# Fitting a nanobody to the strands and helices of a NIPSNAP protein

How does a binder grip a surface that mixes hydrophobic side chains, charged groups and strand backbone? Each calls for different chemistry, and a polar group that gives up water needs a partner in return. That is the problem posed by this site on a NIPSNAP family protein from Acetobacteraceae.

The target: MIHELRIYHCISGRLPNLLRRFETITLDLWKKHGIRQAGFWTVAIGDSNQDLYYLLEWESLAERETKWAAFQADPEWIAKRAETEKDGAIVATISNLILQPTSFSSVKWRRPTAPALGLPPSSPGQRKAGRRAAESVVGWAAKPSGTRPARRSPP

The starting nanobody: QVQLVESGGGLVQPGGSLRLSCAASGSDLRLVASGWYRQAPGKQRELVAHIFSNGNTEYADSVKGRFTISRDNAKNTVYLQMNSLKPEDTAVYYCNEIRFPLNGRYTDEDGLYSSWGQGTQVTVSS

Co-folded model of the target and the binder:
């Protein structure tokens, strides 16, 4: 289990365009490709108010390589992204980290519903969340302002 | 320019052992993730093992307990020790390297670069 923290540094003034692309296009394409997100944040205090932070969850680096490449090569994504950028680019640069959770990390996606863990087990999706719950970012996954990343932007 | 050169493949009997090497140039193993993948004829390339820059490892379930990935940072070389080899392990083995762009910020949407070796054949057969 690994996490990918991605930071999109938008061209000044274009963060709203990124958030809209996220909500209307990218999250659906990520569902199509099985790309799992674990939270999205804008910056309240920090170096720039034009950044979007988001966290992806991967079983392995191999899963990431395969699924991210398939998403980037999807003709639907290529066409829809190009349309959103007809008036100029949205993302200027990207920062990226591959992270491994510590054993003490509190991570929301590890947590199925609390009643299911101590009592009757819930659905198979809860088992996946249960494994990751000790390491998930709880508040982030549940608080979806700017909810789904605009695709891993660009070409 | 990163270049990866695999060696150590060959023919071996079932139950035997091989050690694959991947010599890297143009990169620093302390800053990248390194891996071994394999591809049997008519099949998709599949993960065998990864070693991350922090030294943590990942293995495919089919090789756990039999294969060990390691590295020697001074030689800039990644190894795959393969024990208890089975006919199902017959494949071309590729090393790869996964890294971020050198400058810390980048315009490539992927954000990660992969470099691949040319492969070394491993054949497990009586």
């Amino acid at each position: 289990m690994i996490h990918e923290l991605r930071i999109y540094h938008c061209i000044s003034g274009r963060l709203p365009n990124l958030l809209r692309r996220f909500e209307t296009i990218t999250l659906d394409l990520w569902k199509k490709h099985g790309i799992r997100q674990a939270g999205f944040w804008t910056v309240a205090i920090g170096d720039s108010n034009q950044d979007l932070y988001y966290l992806l969850e991967w079983e392995s680096l191999a899963e990431r390589e395969t699924k991210w490449a398939a998403f980037q090569a999807d003709p639907e994504w290529i066409a829809k992204r190009a349309e959103t950028e007809k008036d100029g680019a949205i993302v200027a640069t990207i920062s990226n980290l591959i992270l491994q959770p510590t054993s003490f990390s509190s991570v929301k996606w590890r947590r199925p519903t609390a009643p299911a863990l101590g009592l009757p087990p819930s659905s198979p999706g809860q088992r996946k969340a249960g494994r990751r719950a000790a390491e998930s970012v709880v508040g982030w996954a549940a608080k979806p302002s700017g909810t789904r990343p605009a695709r891993r932007s660009p070409p | 320019q990163v270049q990866l050169v695999e060696s150590g493949g060959g023919l071996v009997q079932p139950g035997g052992s091989l050690r694959l090497s991947c010599a890297a140039s143009g990169s620093d193993l302390r800053l990248v993730a390194s891996g071994w993948y394999r591809q049997a004829p008519g099949k998709q390339r599949e993960l065998v093992a990864h070693i991350f820059s922090n030294g943590n490892t990942e293995y495919a379930d089919s090789v756990k307990g039999r294969f060990t990935i390691s590295r020697d940072n001074a030689k800039n070389t990644v190894y795959l020790q393969m024990n208890s080899l089975k006919p199902e392990d017959t494949a071309v083995y590729y090393c790869n390297e996964i890294r971020f762009p050198l400058n810390g910020r980048y315009t490539d949407e992927d954000g990660l670069y992969s470099s691949w070796g040319q492969g070394t054949q491993v054949t497990v057969s009586s």

Each variant modifies the incumbent, the best design so far, and is compared with it. Numbering is sequential along each chain, with no antibody scheme. All structures and outcomes here are computed predictions about the interface, not measurements.

## F100L/L112F

Does exchanging leucine and phenylalanine in CDR3 matter? The binder's F100 rests on target strand residues N96, L97 and I98, and its L112 on the target's R64 and I98.

Predicted affinity is about the same, so the starting design stays. F112 keeps leucine's partners, while L100 retains only N96. Either the lost packing is worth little or the substitutions offset each other.

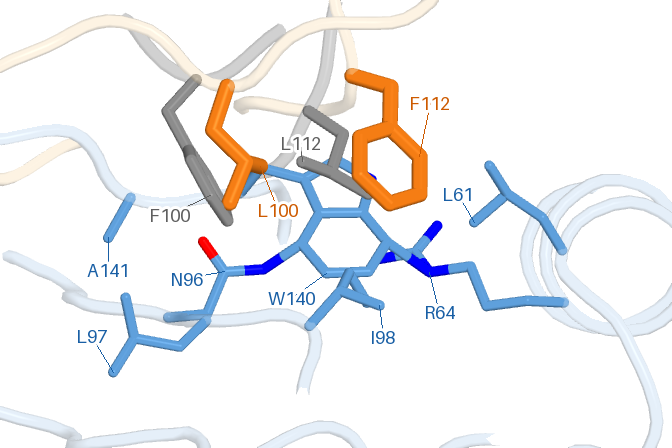
F100L/L112F near target R64, N96, L97 and I98, with old side chains gray, new ones orange and target residues blue. Only one of the repeated predictions is pictured each time, with dashes for its possible hydrogen bonds; the text counts only contacts that most of the models share.

## D108T

What happens when CDR3's D108, which only grazes target I94, becomes threonine?

The modelled interaction holds steady, and the incumbent remains. T108 is just as peripheral, suggesting that this charge contributes little.

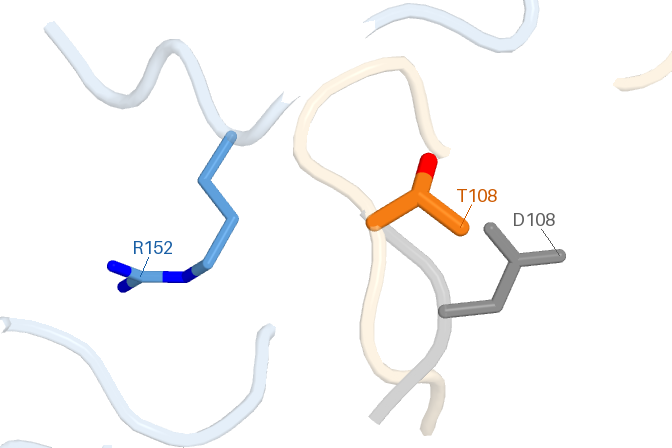
D108T with target R152.

## I98V

The binder's I98, in CDR3, lies against target helix residues L61 and E65. What does removing a carbon do?

It makes little predicted difference, and isoleucine stays. V98 merely brushes target W140, and framework Y37 leaves target A62. The contacts do not explain why these losses are tolerated.

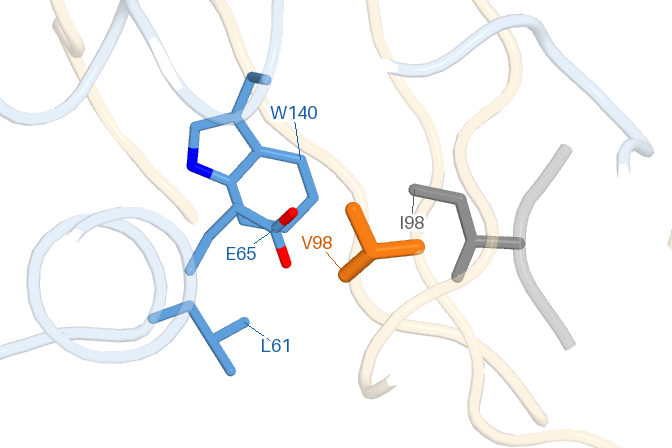
I98V with target L61, E65 and W140.

## F100Q

How does an amide compare with the binder's F100 ring, which covers target N96, L97 and I98?

The result is a predicted gain, and F100Q joins the incumbent. Glutamine hydrogen-bonds to both the backbone and the side chain of N96. Satisfying these polar groups probably offers more than covering them with phenylalanine or leucine.

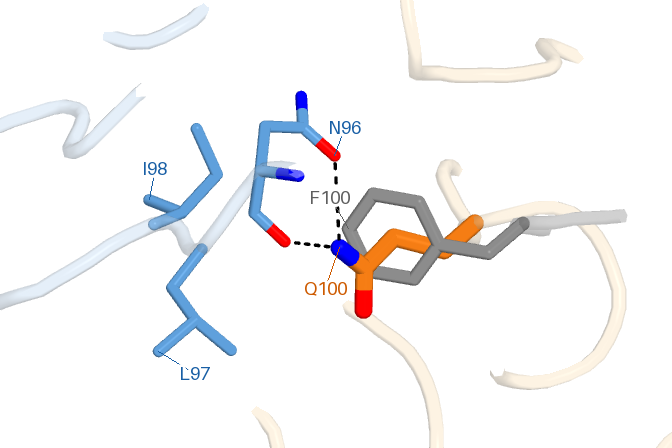
F100Q with target N96, L97 and I98.

## G104E

CDR3's G104 sits lightly against target I94 and S95. What if it carries an acidic side chain?

Predicted affinity is lower, so glycine stays. E104 finds no lasting partner, the binder's Q100 loses a hydrogen bond to N96, and its Y106 loses backbone pairing with I94. The loop may need glycine's flexibility to lie along the strand.

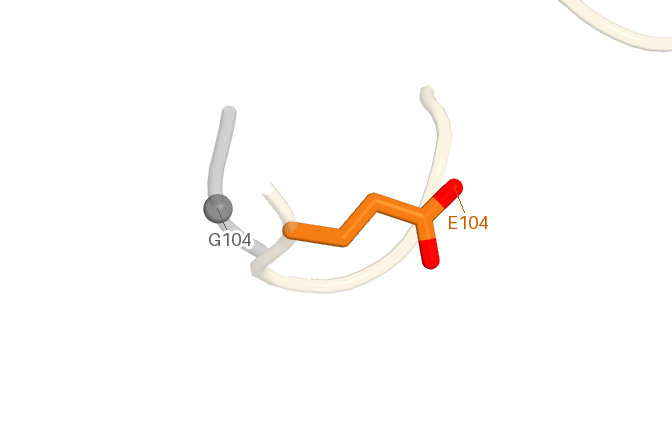
G104E, with no target residue close enough to draw.

## G104V/Y106R

What about valine at that lightly touching glycine, together with arginine for CDR3's Y106, which hydrogen-bonds to target N96 and the I94 backbone?

The pair is predicted to destabilize the complex and is dropped. R106 preserves those bonds and V104 still skims the strand, although binder D110 loses contact with target W68. Valine may constrain the loop, but neither substitution is isolated.

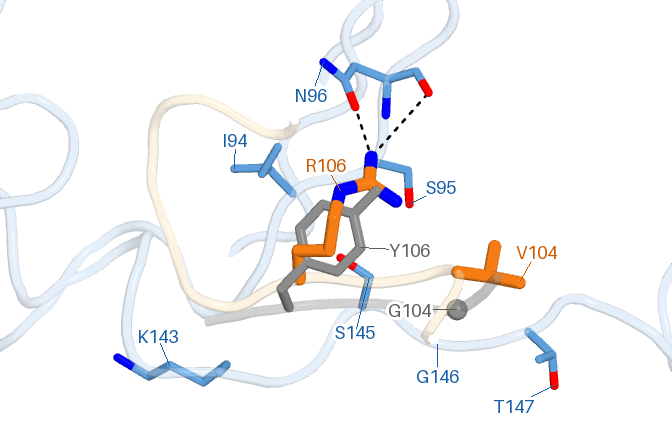
G104V/Y106R near target I94, S95 and N96, with the old binder laid onto the new pose.

## Y106F/Y113L

Binder Y106 bonds to target I94 and N96, while Y113, also in CDR3, has no persistent target contact. What follows from making them phenylalanine and leucine?

The modelled interaction gets stronger, and both enter the incumbent. F106 gives up the N96 hydrogen bond but keeps the backbone pairing, and its ring lies against R6, I94, S95 and N96. L113 makes no stable contact. Broader packing, an indirect effect of leucine, or both could be responsible.

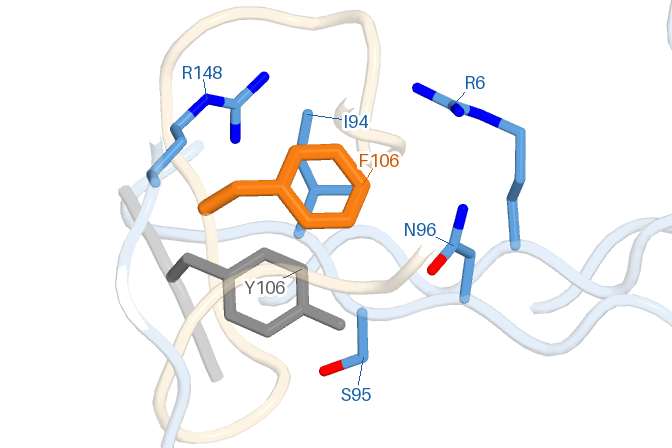
Y106F with target R6, I94, S95, N96 and R148.

## G104W

The binder's G104 now skirts target I94, S95 and N96. How does tryptophan fare there?

It brings a predicted loss and is set aside. W104 reaches L97, but neighbouring binder R105 loses its hydrogen bonds to target H9 and T93. With acidic, branched and aromatic replacements all in lower-ranked variants, this position probably favors having no side chain.

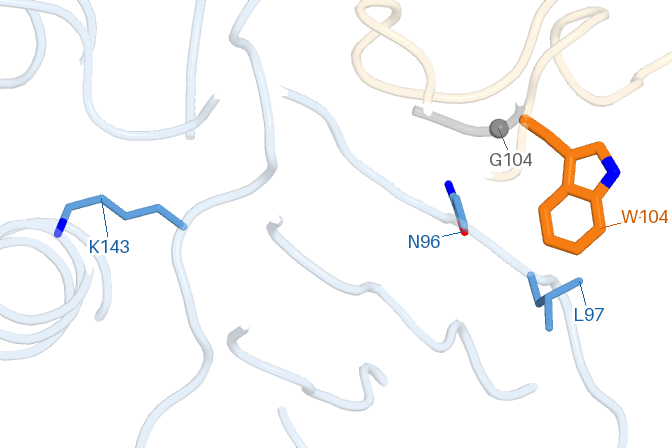
G104W with target N96, L97 and K143.

## N56F/L113I

In CDR2, N56 touches and hydrogen-bonds to the target's loop residue Q100, while CDR3's L113 has no regular partner. Do phenylalanine and isoleucine change anything?

Predicted affinity stays level, leaving the incumbent in place. F56 keeps the contact without the hydrogen bond, and I113 remains unengaged. Packing may compensate for the missing bond.

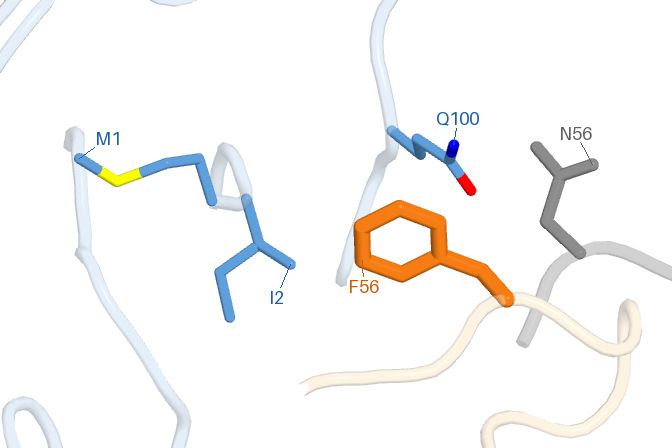
N56F with target M1, I2 and Q100.

## L102S/L113Y

Neither L102 nor L113 in CDR3 consistently touches the target. What comes of serine at the first and a return to tyrosine at the second?

The modelled interaction gets weaker, and neither is kept. The new residues make no steady contacts either, yet the binder resettles. Despite new bonds elsewhere, its I98 leaves target L61, its Q100 loses a bond to N96, and its F106 leaves R6. The effect presumably travels through loop shape.

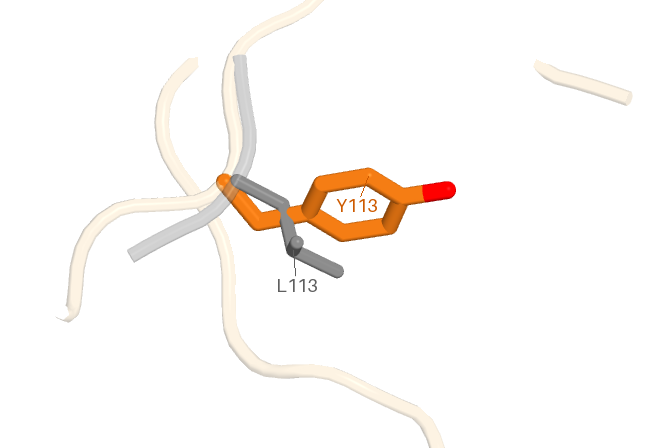
L113Y, with the old binder laid onto the new pose and no target residue close enough to draw.

## L102S/F106Y

What if serine at the non-contacting 102 comes with tyrosine for binder F106, which lies against target R6 and I94 through N96?

This pair is predicted to stabilize the complex and becomes the incumbent. Y106 keeps its I94 pairing and hydrogen-bonds to N96's backbone and side chain. S102 stays unengaged, but binder G104 and G111 gain backbone bonds to S95 and N96, while R105 loses those to H9 and T93.

A better fit along the strand is a plausible cause, though credit cannot be divided. Tyrosine's return also cautions against attributing the earlier gain to phenylalanine alone.

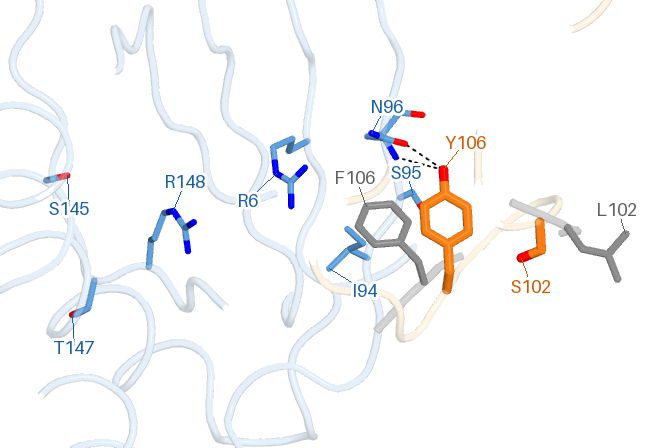
L102S/F106Y near target R6, I94, S95 and N96.

## D110H

CDR3's D110 forms a salt bridge with target R64, touches S153, and bonds through backbone to R6 and R64. What does histidine do here?

Predicted affinity is far lower, so aspartate stays. H110 keeps the backbone bonds and reaches E65 and W68, but the salt bridge disappears, as do the strand bonds of binder G104 and G111. A compact acid probably both complements the arginine and positions the loop.

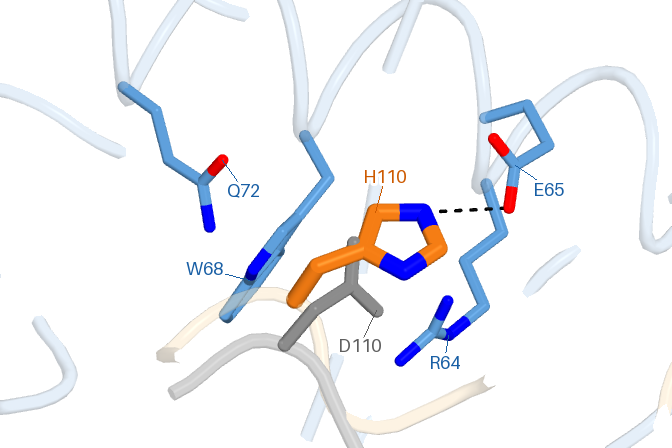
D110H with target R64, E65, W68 and Q72, the old binder laid onto the new pose.

## G111Q/L112R

In CDR3, G111 bonds through its backbone to target N96, and L112 leans on the target's R64 and I98. How are glutamine and arginine received?

The predicted loss is large, and the incumbent stands. No reliable binding arrangement emerges, so any explanation is tentative: glutamine may crowd the loop, and arginine may be repelled by R64.

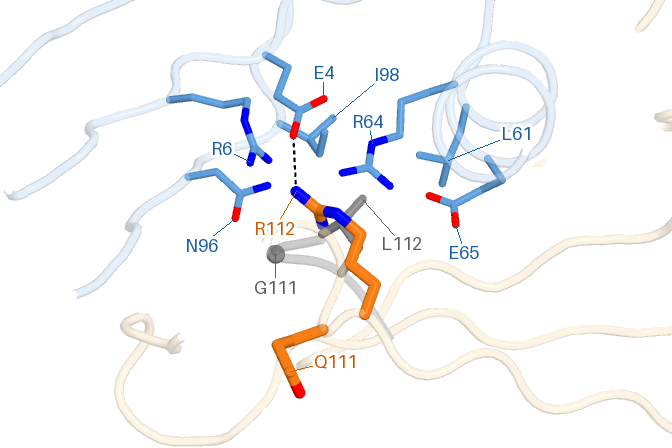
G111Q/L112R near target R6, R64, N96 and I98.

## Y106G

Binder Y106 pairs with the I94 backbone, covers I94 and S95, and bonds to N96. What is the effect of removing its side chain?

The modelled interaction weakens, and tyrosine is retained. G106 keeps only the backbone pairing, and binder G104 and G111 lose their strand bonds. The ring likely supplies packing and supports the surrounding loop.

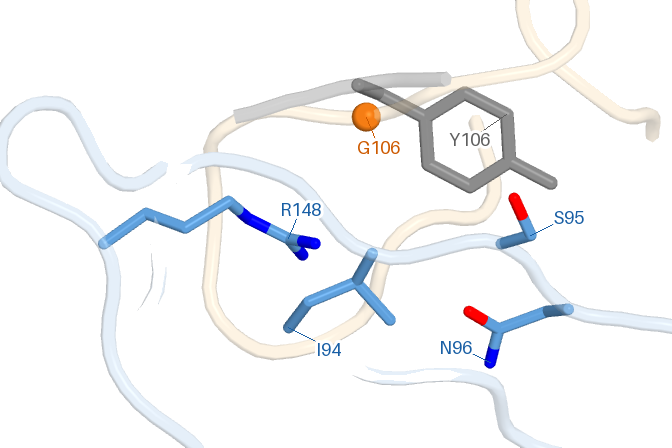
Y106G with target I94, S95, N96 and R148.

## E109R/G111D

CDR3's E109 forms a salt bridge with target R81 and a backbone bond to R6, while G111 bonds to N96. What happens when 109 turns positive and 111 negative?

Predicted affinity falls, and the pair is discarded. D111 gains a salt bridge to R64 but loses the N96 bond, and R109 sits near the like charges of R81 and R152. Repulsion and the loss of glycine could each contribute.

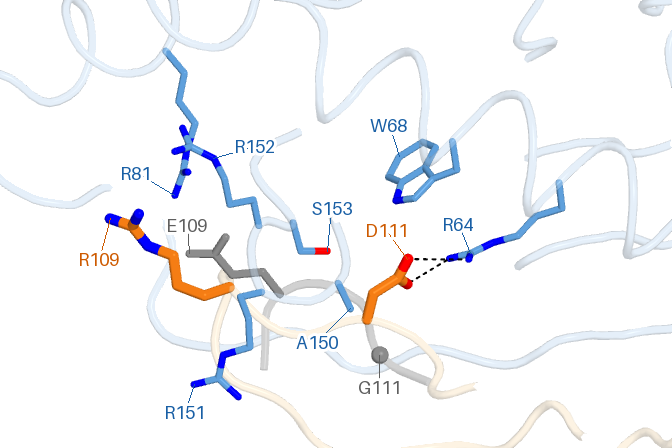
E109R/G111D near target R64, R81 and R152.

## The resulting design

The overall best carries F100Q/L102S/Y113L. Its predicted affinity is far higher than the starting nanobody's, with moderate confidence in the modelled interface.

Its sequence: QVQLVESGGGLVQPGGSLRLSCAASGSDLRLVASGWYRQAPGKQRELVAHIFSNGNTEYADSVKGRFTISRDNAKNTVYLQMNSLKPEDTAVYYCNEIRQPSNGRYTDEDGLLSSWGQGTQVTVSS

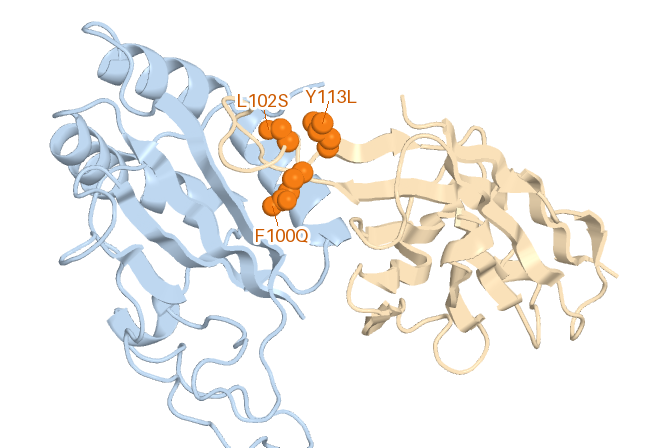
The final complex, with the target pale blue, the binder pale orange and side chains that differ from the start as orange spheres.

## What this target wants

The predictions favor a CDR3 that hydrogen-bonds along target I94 through N96, using glutamine at binder position 100 and an aromatic ring at 106. They favor acids at 109 and 110, facing target R81 and R64, and a hydrophobic residue at 112. Serine at 102 and leucine at 113 accompany the best result, though neither is tested alone.

CDR2 and framework residues Y37 and L47 complete the interface around target L61, A62 and Q100, but are mostly unexplored. Binder positions 56, 98 and 108 tolerate the substitutions tried.

The predictions disfavor replacing G104, stripping the ring from 106 or removing the acid at 110. On the less direct evidence of paired substitutions, they also favor keeping G111 and avoiding positive charge beside the target's arginines.